Substitutions in a minibinder for an AsnC-family regulator

The target is a putative AsnC-family transcriptional regulator from Candidatus Nitrososphaera gargensis, possibly a single domain of it.

Target sequence: MVFVEREKISMTQALIFVNCDTNNQETIRDHVSQIKGVLEVHMTTGIYDLILKAETESEEKLREDVIRQIRKIGGIRSTTTMIVFKPDAAVPAAGDALVV

Starting binder: GVAAAARAFEVEYGIEDDFDIARLRFGDTRVVIWWSQRDENRDRRYAGIALAVRVALRAEGVRLSEREFRELVRRIFRRALRLRRRARARARRQ

Here is the predicted structure of the unmutated complex.
Amino acid sequence: MVFVEREKISMTQALIFVNCDTNNQETIRDHVSQIKGVLEVHMTTGIYDLILKAETESEEKLREDVIRQIRKIGGIRSTTTMIVFKPDAAVPAAGDALVV
Amino acid sequence: GVAAAARAFEVEYGIEDDFDIARLRFGDTRVVIWWSQRDENRDRRYAGIALAVRVALRAEGVRLSEREFRELVRRIFRRALRLRRRARARARRQ
Repeated sequence: MVFVEREKISMTQALIFVNCDTNNQETIRDHVSQIKGVLEVHMTTGIYDLILKAETESEEKLREDVIRQIRKIGGIRSTTTMIVFKPDAAVPAAGDALVV
Repeated sequence: GVAAAARAFEVEYGIEDDFDIARLRFGDTRVVIWWSQRDENRDRRYAGIALAVRVALRAEGVRLSEREFRELVRRIFRRALRLRRRARARARRQ
């Protein structure tokens, strides 16, 4: 019935907001979608160009295996990562973040 | 109202490796934001704080009008900016 176990809650979930050079957005979207740990990728308008949802084993793995990999891609101007901790809440879906 | 919400938010700001890090706490909710230091864009830092505040308020079931929300974000951002200046001054002394 309840799928939320202590072992399932140990993972680190994050939203990652990316800004990139004009005309590179679709290529970058395709590239980041292949990074292990990236669960969702959305192209947006407004202050951010892409919003990703990611899940990794730890904050260290998030930094090294996801964030630094994104920052190596040509055309990335910035990344902003948000990690939310609440005992009974999951990280919002990337689509929900688009309403900011 | 806004003053009470602002007092209830705890804010820490630091610089670790090549990231600016803000840590916000409101009730049982904690939000941590990382920005790459190569991007010194103030508007993105403001937007990050705004998102963190909105997420924390939503998680705790607190509702504010958009006007109240903007004022709260302004107050939290000013606090974060002061803390950022202190964190950068400390880093320069080392």

All structures and binding effects described here are computed predictions rather than measurements.

Problem 1. Is the V31L + D39L variant going to bind the target worse than the parent (the best design so far, here the starting binder)?

Solution. Yes, it is predicted to bind worse. On the binder's third strand, L31 rests against target M82 and V84 just as valine does. In a loop, L39 extends aspartate's contact with target S78 to I76 and R77. These contacts do not explain the decline, and both substitutions are dropped.

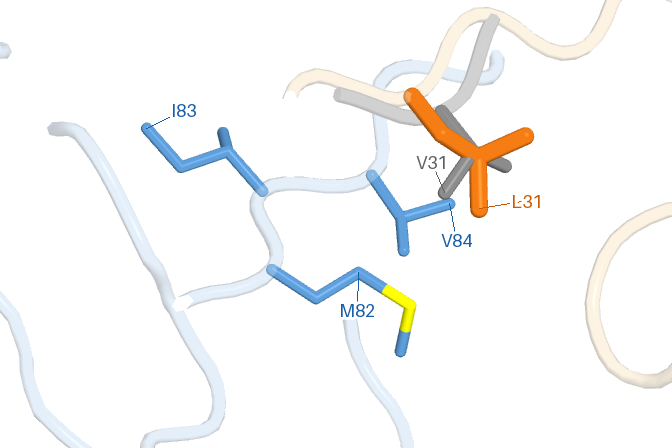
V31L beside target M82, I83 and V84, with the old side chain gray, the new one orange and target residues blue. In every panel, a dashed line is a polar contact in that particular model; a bond that most other predictions lack is treated as absent in the text.

Problem 2. Classify the A59V + E60L variant as affinity-enhancing, affinity-reducing or neutral.

Solution. Strongly affinity-reducing, by prediction, so the parent stays. In the binder's second helix, position 59 shifts from target K86 to V84 and P92. Leucine cannot replace E60's salt bridge to K86, and binder D17 also loses its bridge to target R63. The missing charge pairs are a plausible cause.

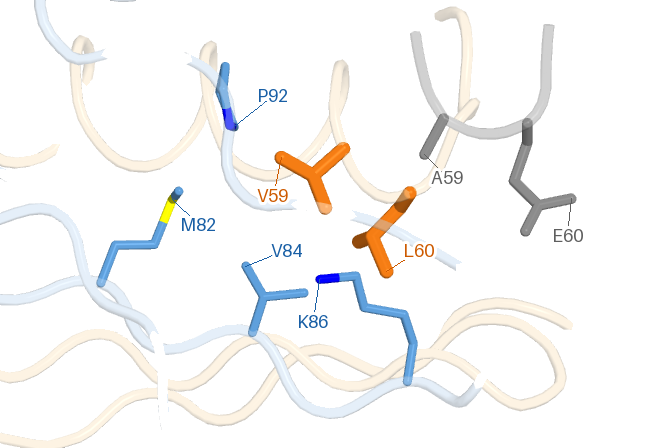
A59V + E60L with target M82, V84, K86 and P92.

Problem 3. Would R38Y + A52M make the binder better?

Solution. Probably not; predicted binding looks unchanged, and neither is kept. Tyrosine removes a positive loop charge near target R71 but finds no lasting contact of its own. In the second helix, methionine only grazes target M82, as alanine does.

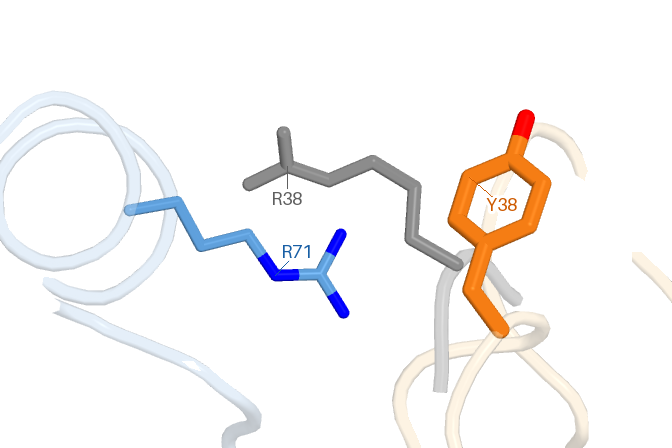
R38Y with target R71.

Problem 4. Describe how the W34L + R54K variant binds the target compared with the parent.

Solution. It is predicted to bind more tightly and becomes the parent. On the third strand, L34 keeps tryptophan's backbone hydrogen bond to target T81 and its packing against R63, T81 and I83, but gives up L62 and I67. Helical K54 brushes target V100, where arginine has no stable partner. Binder R23 gains a salt bridge to target E59 while D17 loses its bridge to R63. A smaller residue 34 may let the binder settle differently, but neither substitution can be credited alone.

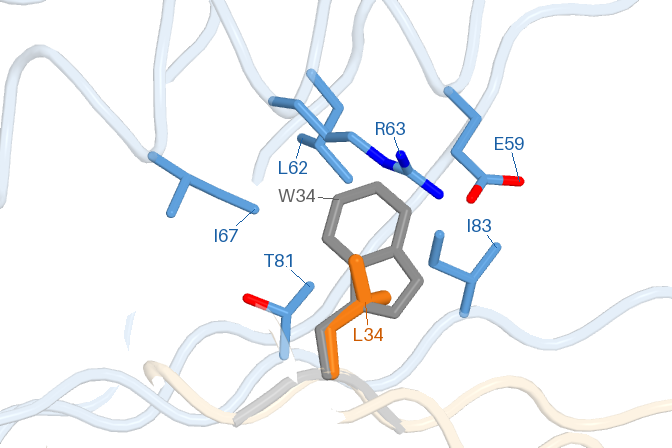
W34L with target E59, L62, R63, I67, T81 and I83.

Problem 5. Is the S36T + G48D variant going to bind the target worse?

Solution. No, it is predicted to bind better, and both are carried forward. T36, on the third strand, retains serine's contact with target R71 and backbone pairing with T79, and adds hydrogen bonds to T79's side chain and backbone. In the second helix, glycine hardly reaches target Y48, whereas D48 hydrogen-bonds to Y48 and T80. Both changes suit this hydroxyl-rich surface, and threonine also favors strand geometry.

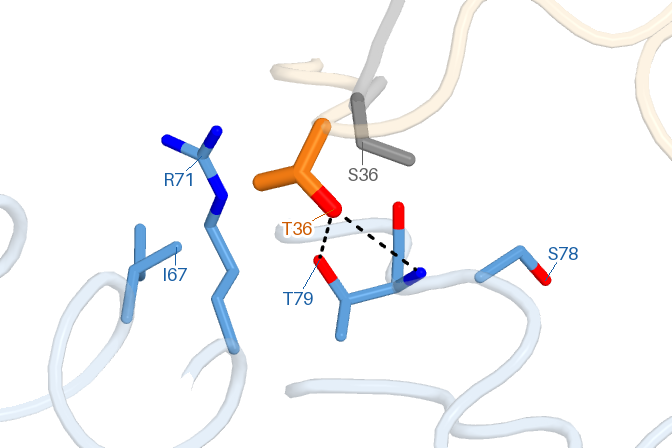
S36T with target I67, R71, S78 and T79.

Problem 6. Classify the F19L variant as affinity-enhancing, affinity-reducing or neutral.

Solution. Affinity-enhancing in the model, making it the new parent. On the binder's second strand, phenylalanine lies against R63, I67 and R68 of a target helix. Leucine instead meets R71, which also gains a hydrogen bond from the backbone of binder D17. The smaller side chain may let this edge sit more comfortably against the helix.

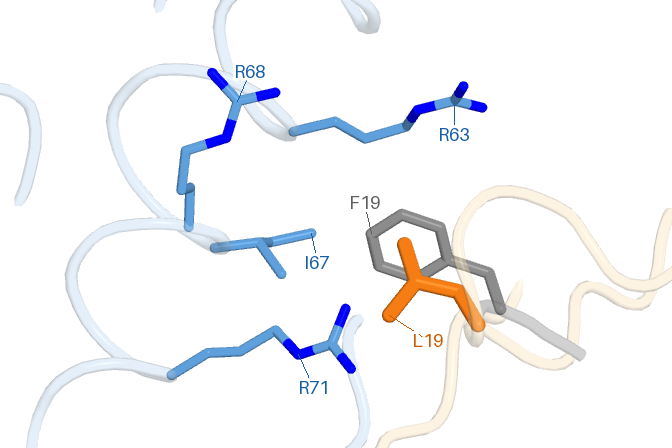
F19L with target R63, I67, R68 and R71.

Problem 7. Would V32R + T36H make the binder better?

Solution. Probably not; the prediction is about level, so the parent stays. R32 keeps valine's contacts with target I83 and F85 and adds a salt bridge to E59. H36 hydrogen-bonds to target R71 but forfeits threonine's extra bonds to T79. Backbone pairing survives at both strand positions, and the gains and losses may cancel.

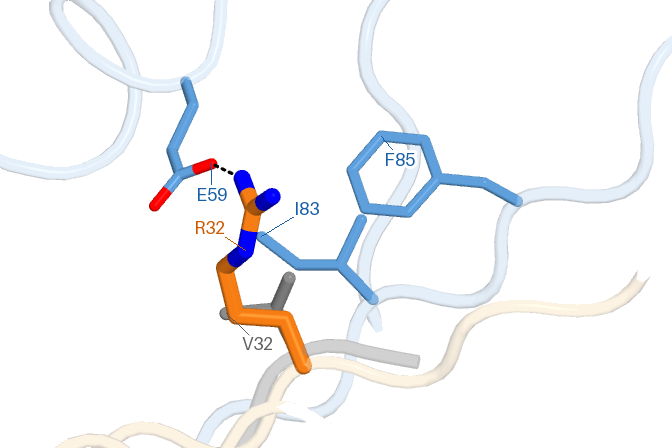
V32R with target E59, I83 and F85.

Problem 8. Describe how the D17Y + V31K variant binds the target compared with the parent.

Solution. It is predicted to bind far more weakly and is discarded. In the parent, loop residue D17 bonds through its backbone to target R71, and V31 sits against target M82 and V84. The variant has no reliable modelled placement, so its contacts are unknown. Putting a lysine charge against that nonpolar patch is likely costly.

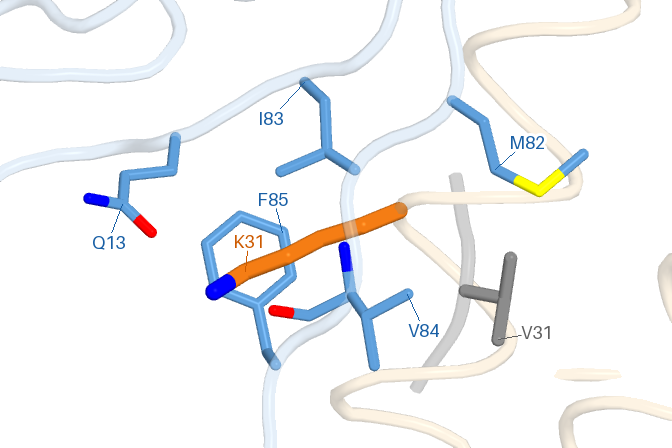
V31K laid onto the parent's pose, with target Q13, M82, I83, V84 and F85.

Problem 9. Is the V32T + D48G variant going to bind the target worse?

Solution. No, about equally by prediction, and the parent is retained. T32 preserves backbone pairing with target I83 but loses valine's contact with F85. Glycine gives up D48's hydrogen bonds to target Y48 and T80, while binder V55 replaces A52 against target M82. D48's bonds therefore seem dispensable, at least alongside T32.

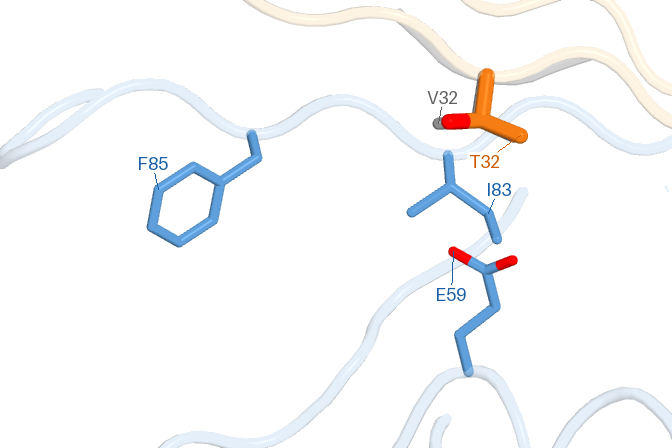
V32T with target E59, I83 and F85.

Problem 10. Classify the A52L variant as affinity-enhancing, affinity-reducing or neutral.

Solution. The model makes it affinity-reducing, so alanine stays. Both side chains touch target M82 from the second helix, but with leucine present, binder V31 loses its own M82 contact. Branched leucine may crowd this spot in a way that flexible methionine, tolerated in trial 3's earlier background, does not.

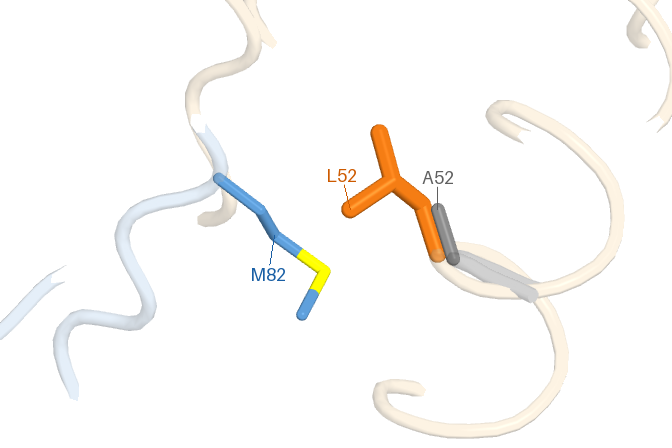
A52L with target M82.

Problem 11. Would L34W make the binder better?

Solution. Probably not; predicted binding is much the same, and leucine stays. Tryptophan keeps the contacts with target R63 and T81 and additionally reaches E59, L62, I67 and I83. Touching more surface brings no evident benefit. This reversal also cautions against crediting trial 4 to leucine alone, although the parent has since changed.

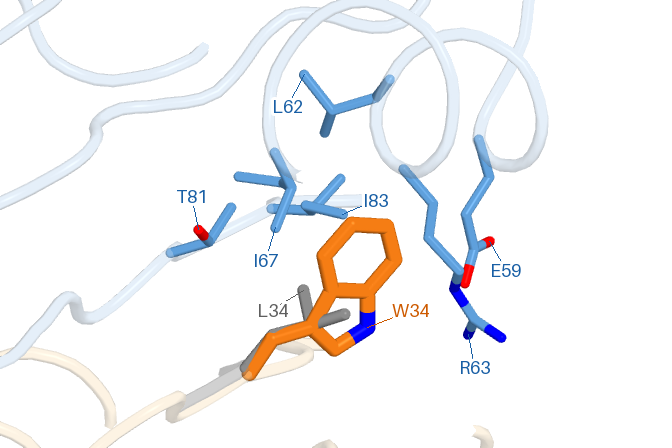
L34W with target E59, L62, R63, I67, T81 and I83.

Problem 12. Describe how the D17Y variant binds the target compared with the parent.

Solution. It is expected to bind more weakly and is dropped. Tyrosine loses the backbone hydrogen bond to target R71 and finds no replacement. Binder R38 also loses its salt bridge to target D21 and backbone pairing with R77, suggesting a shifted fit. The decline is smaller than in trial 8, implying that V31K adds harm there.

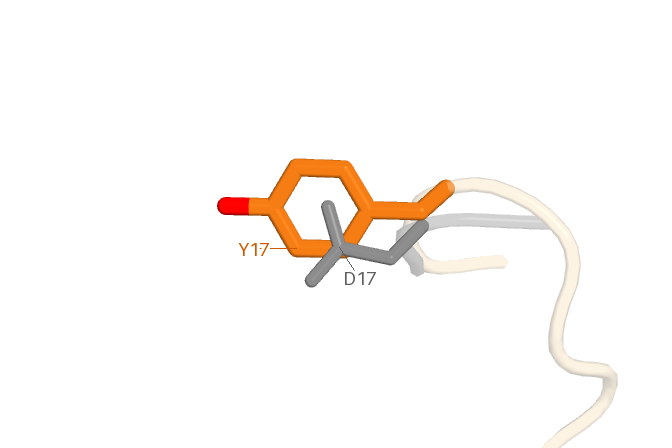
D17Y with the parent laid onto the new pose, and no target residue near enough to draw.

Problem 13. Is the R30A + R38W variant going to bind the target worse?

Solution. No, the prediction is about equal, and neither is adopted. On the third strand, A30 keeps arginine's backbone bond and packing with target F85. W38 abandons target D21 and R77, removing favorable contacts but also a like-charge encounter with R77. Binder E40 gains a salt bridge to R77 and a hydrogen bond to S78, which may compensate.

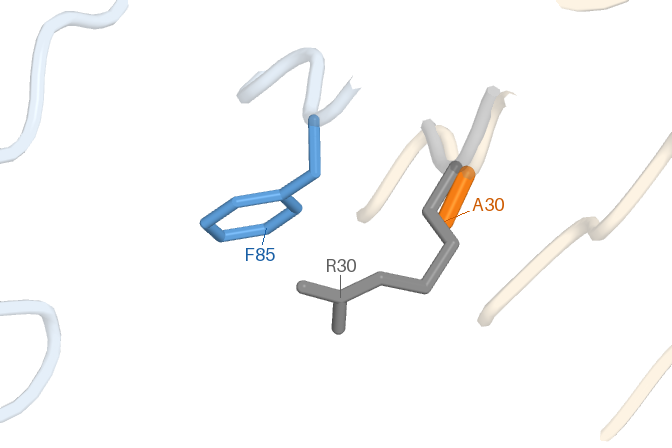
R30A with target F85.

Problem 14. Classify the R30H + R38H variant as affinity-enhancing, affinity-reducing or neutral.

Solution. Affinity-reducing, as modelled, so the parent stands. H30 also preserves the contacts with target F85. H38 leaves target D21 and R77 and only skims R71, while binder R44 loses its hydrogen bond to target N19. This time E40 gains nothing, which may explain the difference from trial 13.

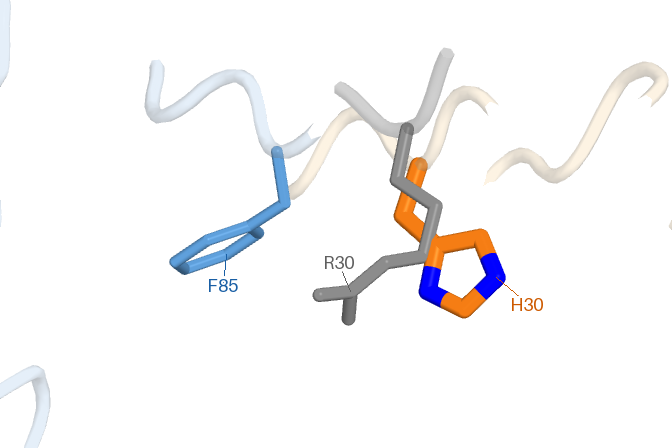
R30H with target F85.

Problem 15. Would L19P make the binder better?

Solution. Probably not; predicted binding looks far worse, and leucine is kept. Proline loses the packing against target R71, and the links from binder D17 to R71 and from binder R38 to target D21 disappear too. With its constrained backbone and no amide hydrogen, proline probably distorts the second strand.

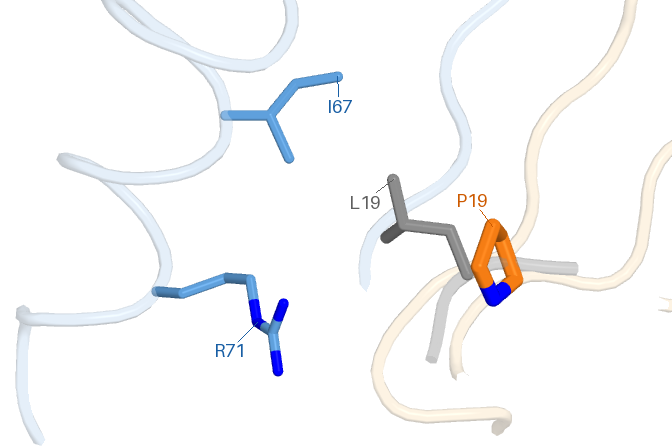
L19P with target I67 and R71.

Problem 16. Describe how the W35R + V55I variant binds the target compared with the parent.

Solution. It is predicted to bind far more weakly, so both are rejected. On the third strand, R35 still touches target T80 and adds a hydrogen bond to it. Helical I55 extends valine's contact with target V84 to P92. Binder D17 and T36 lose their R71 contacts, though D18 gains a salt bridge there. The contacts hardly explain so large a drop; losing tryptophan's broad nonpolar ring may contribute.

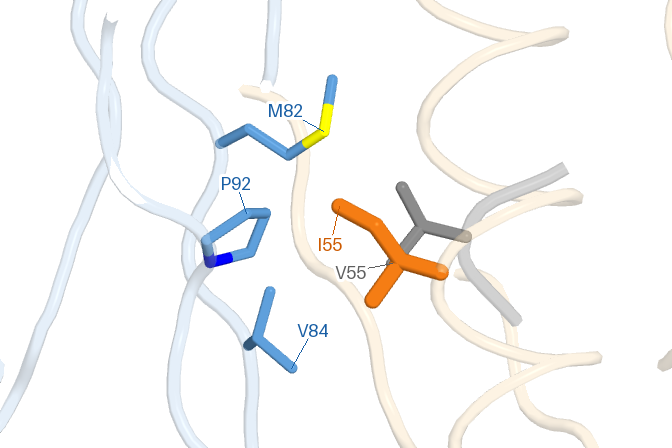
V55I with target M82, V84 and P92.

Problem 17. Is the D48E + A59P variant going to bind the target worse?

Solution. Yes, worse by prediction, and the parent remains. E48 keeps aspartate's hydrogen bonds to target Y48 and T80. P59 presses on target K86, which alanine only grazes, but binder E60 loses its salt bridge to K86, as in trial 2. Proline may disturb the second helix and displace its neighbor.

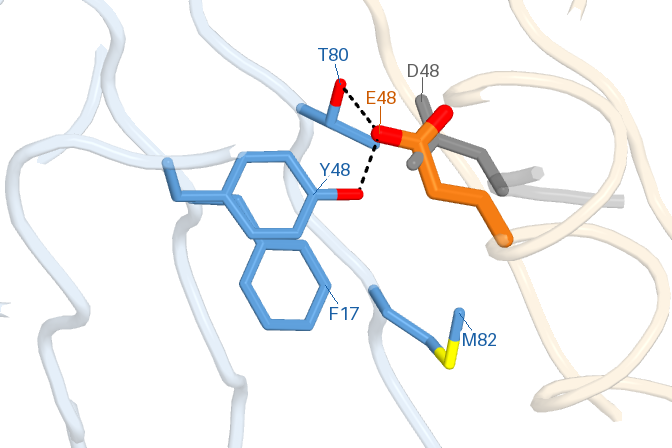
D48E with target F17, Y48, T80 and M82.

The best design overall comes from trial 6. It carries F19L + W34L + S36T + G48D + R54K and is predicted to bind far better than the starting binder, with a confidently modelled interface.

Final binder: GVAAAARAFEVEYGIEDDLDIARLRFGDTRVVILWTQRDENRDRRYADIALAVKVALRAEGVRLSEREFRELVRRIFRRALRLRRRARARARRQ

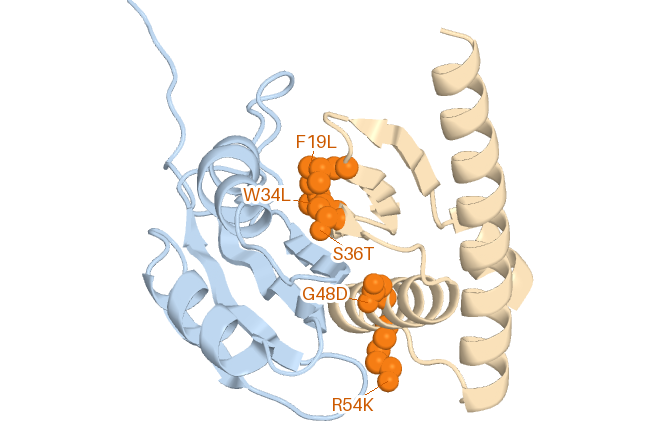
The final complex, with the target pale blue, the binder pale orange and side chains that differ from the start as orange spheres.

The predictions favor a binder strand whose positions 30, 32, 34 and 36 pair through the backbone with target F85, I83, T81 and T79. Side chains at 30, 32 and 34 can vary, while threonine suits 36. Nonpolar binder residues V31, L51, A52 and V55 cover the target patch of F17, M82 and V84, with W35 against T80. At the edges, the models favor L19 and D17 beside target R71 and an acidic residue 60 facing K86. R38 and D48 supply polar contacts but appear replaceable in some combinations.

The predictions argue against proline at 19, tyrosine at 17 and leucine at 52. From paired substitutions, they more tentatively discourage lysine or leucine at 31, proline at 59, losing E60, and changing W35 and V55 together. Extra bulk or a wider contact area alone is no reason to expect tighter binding.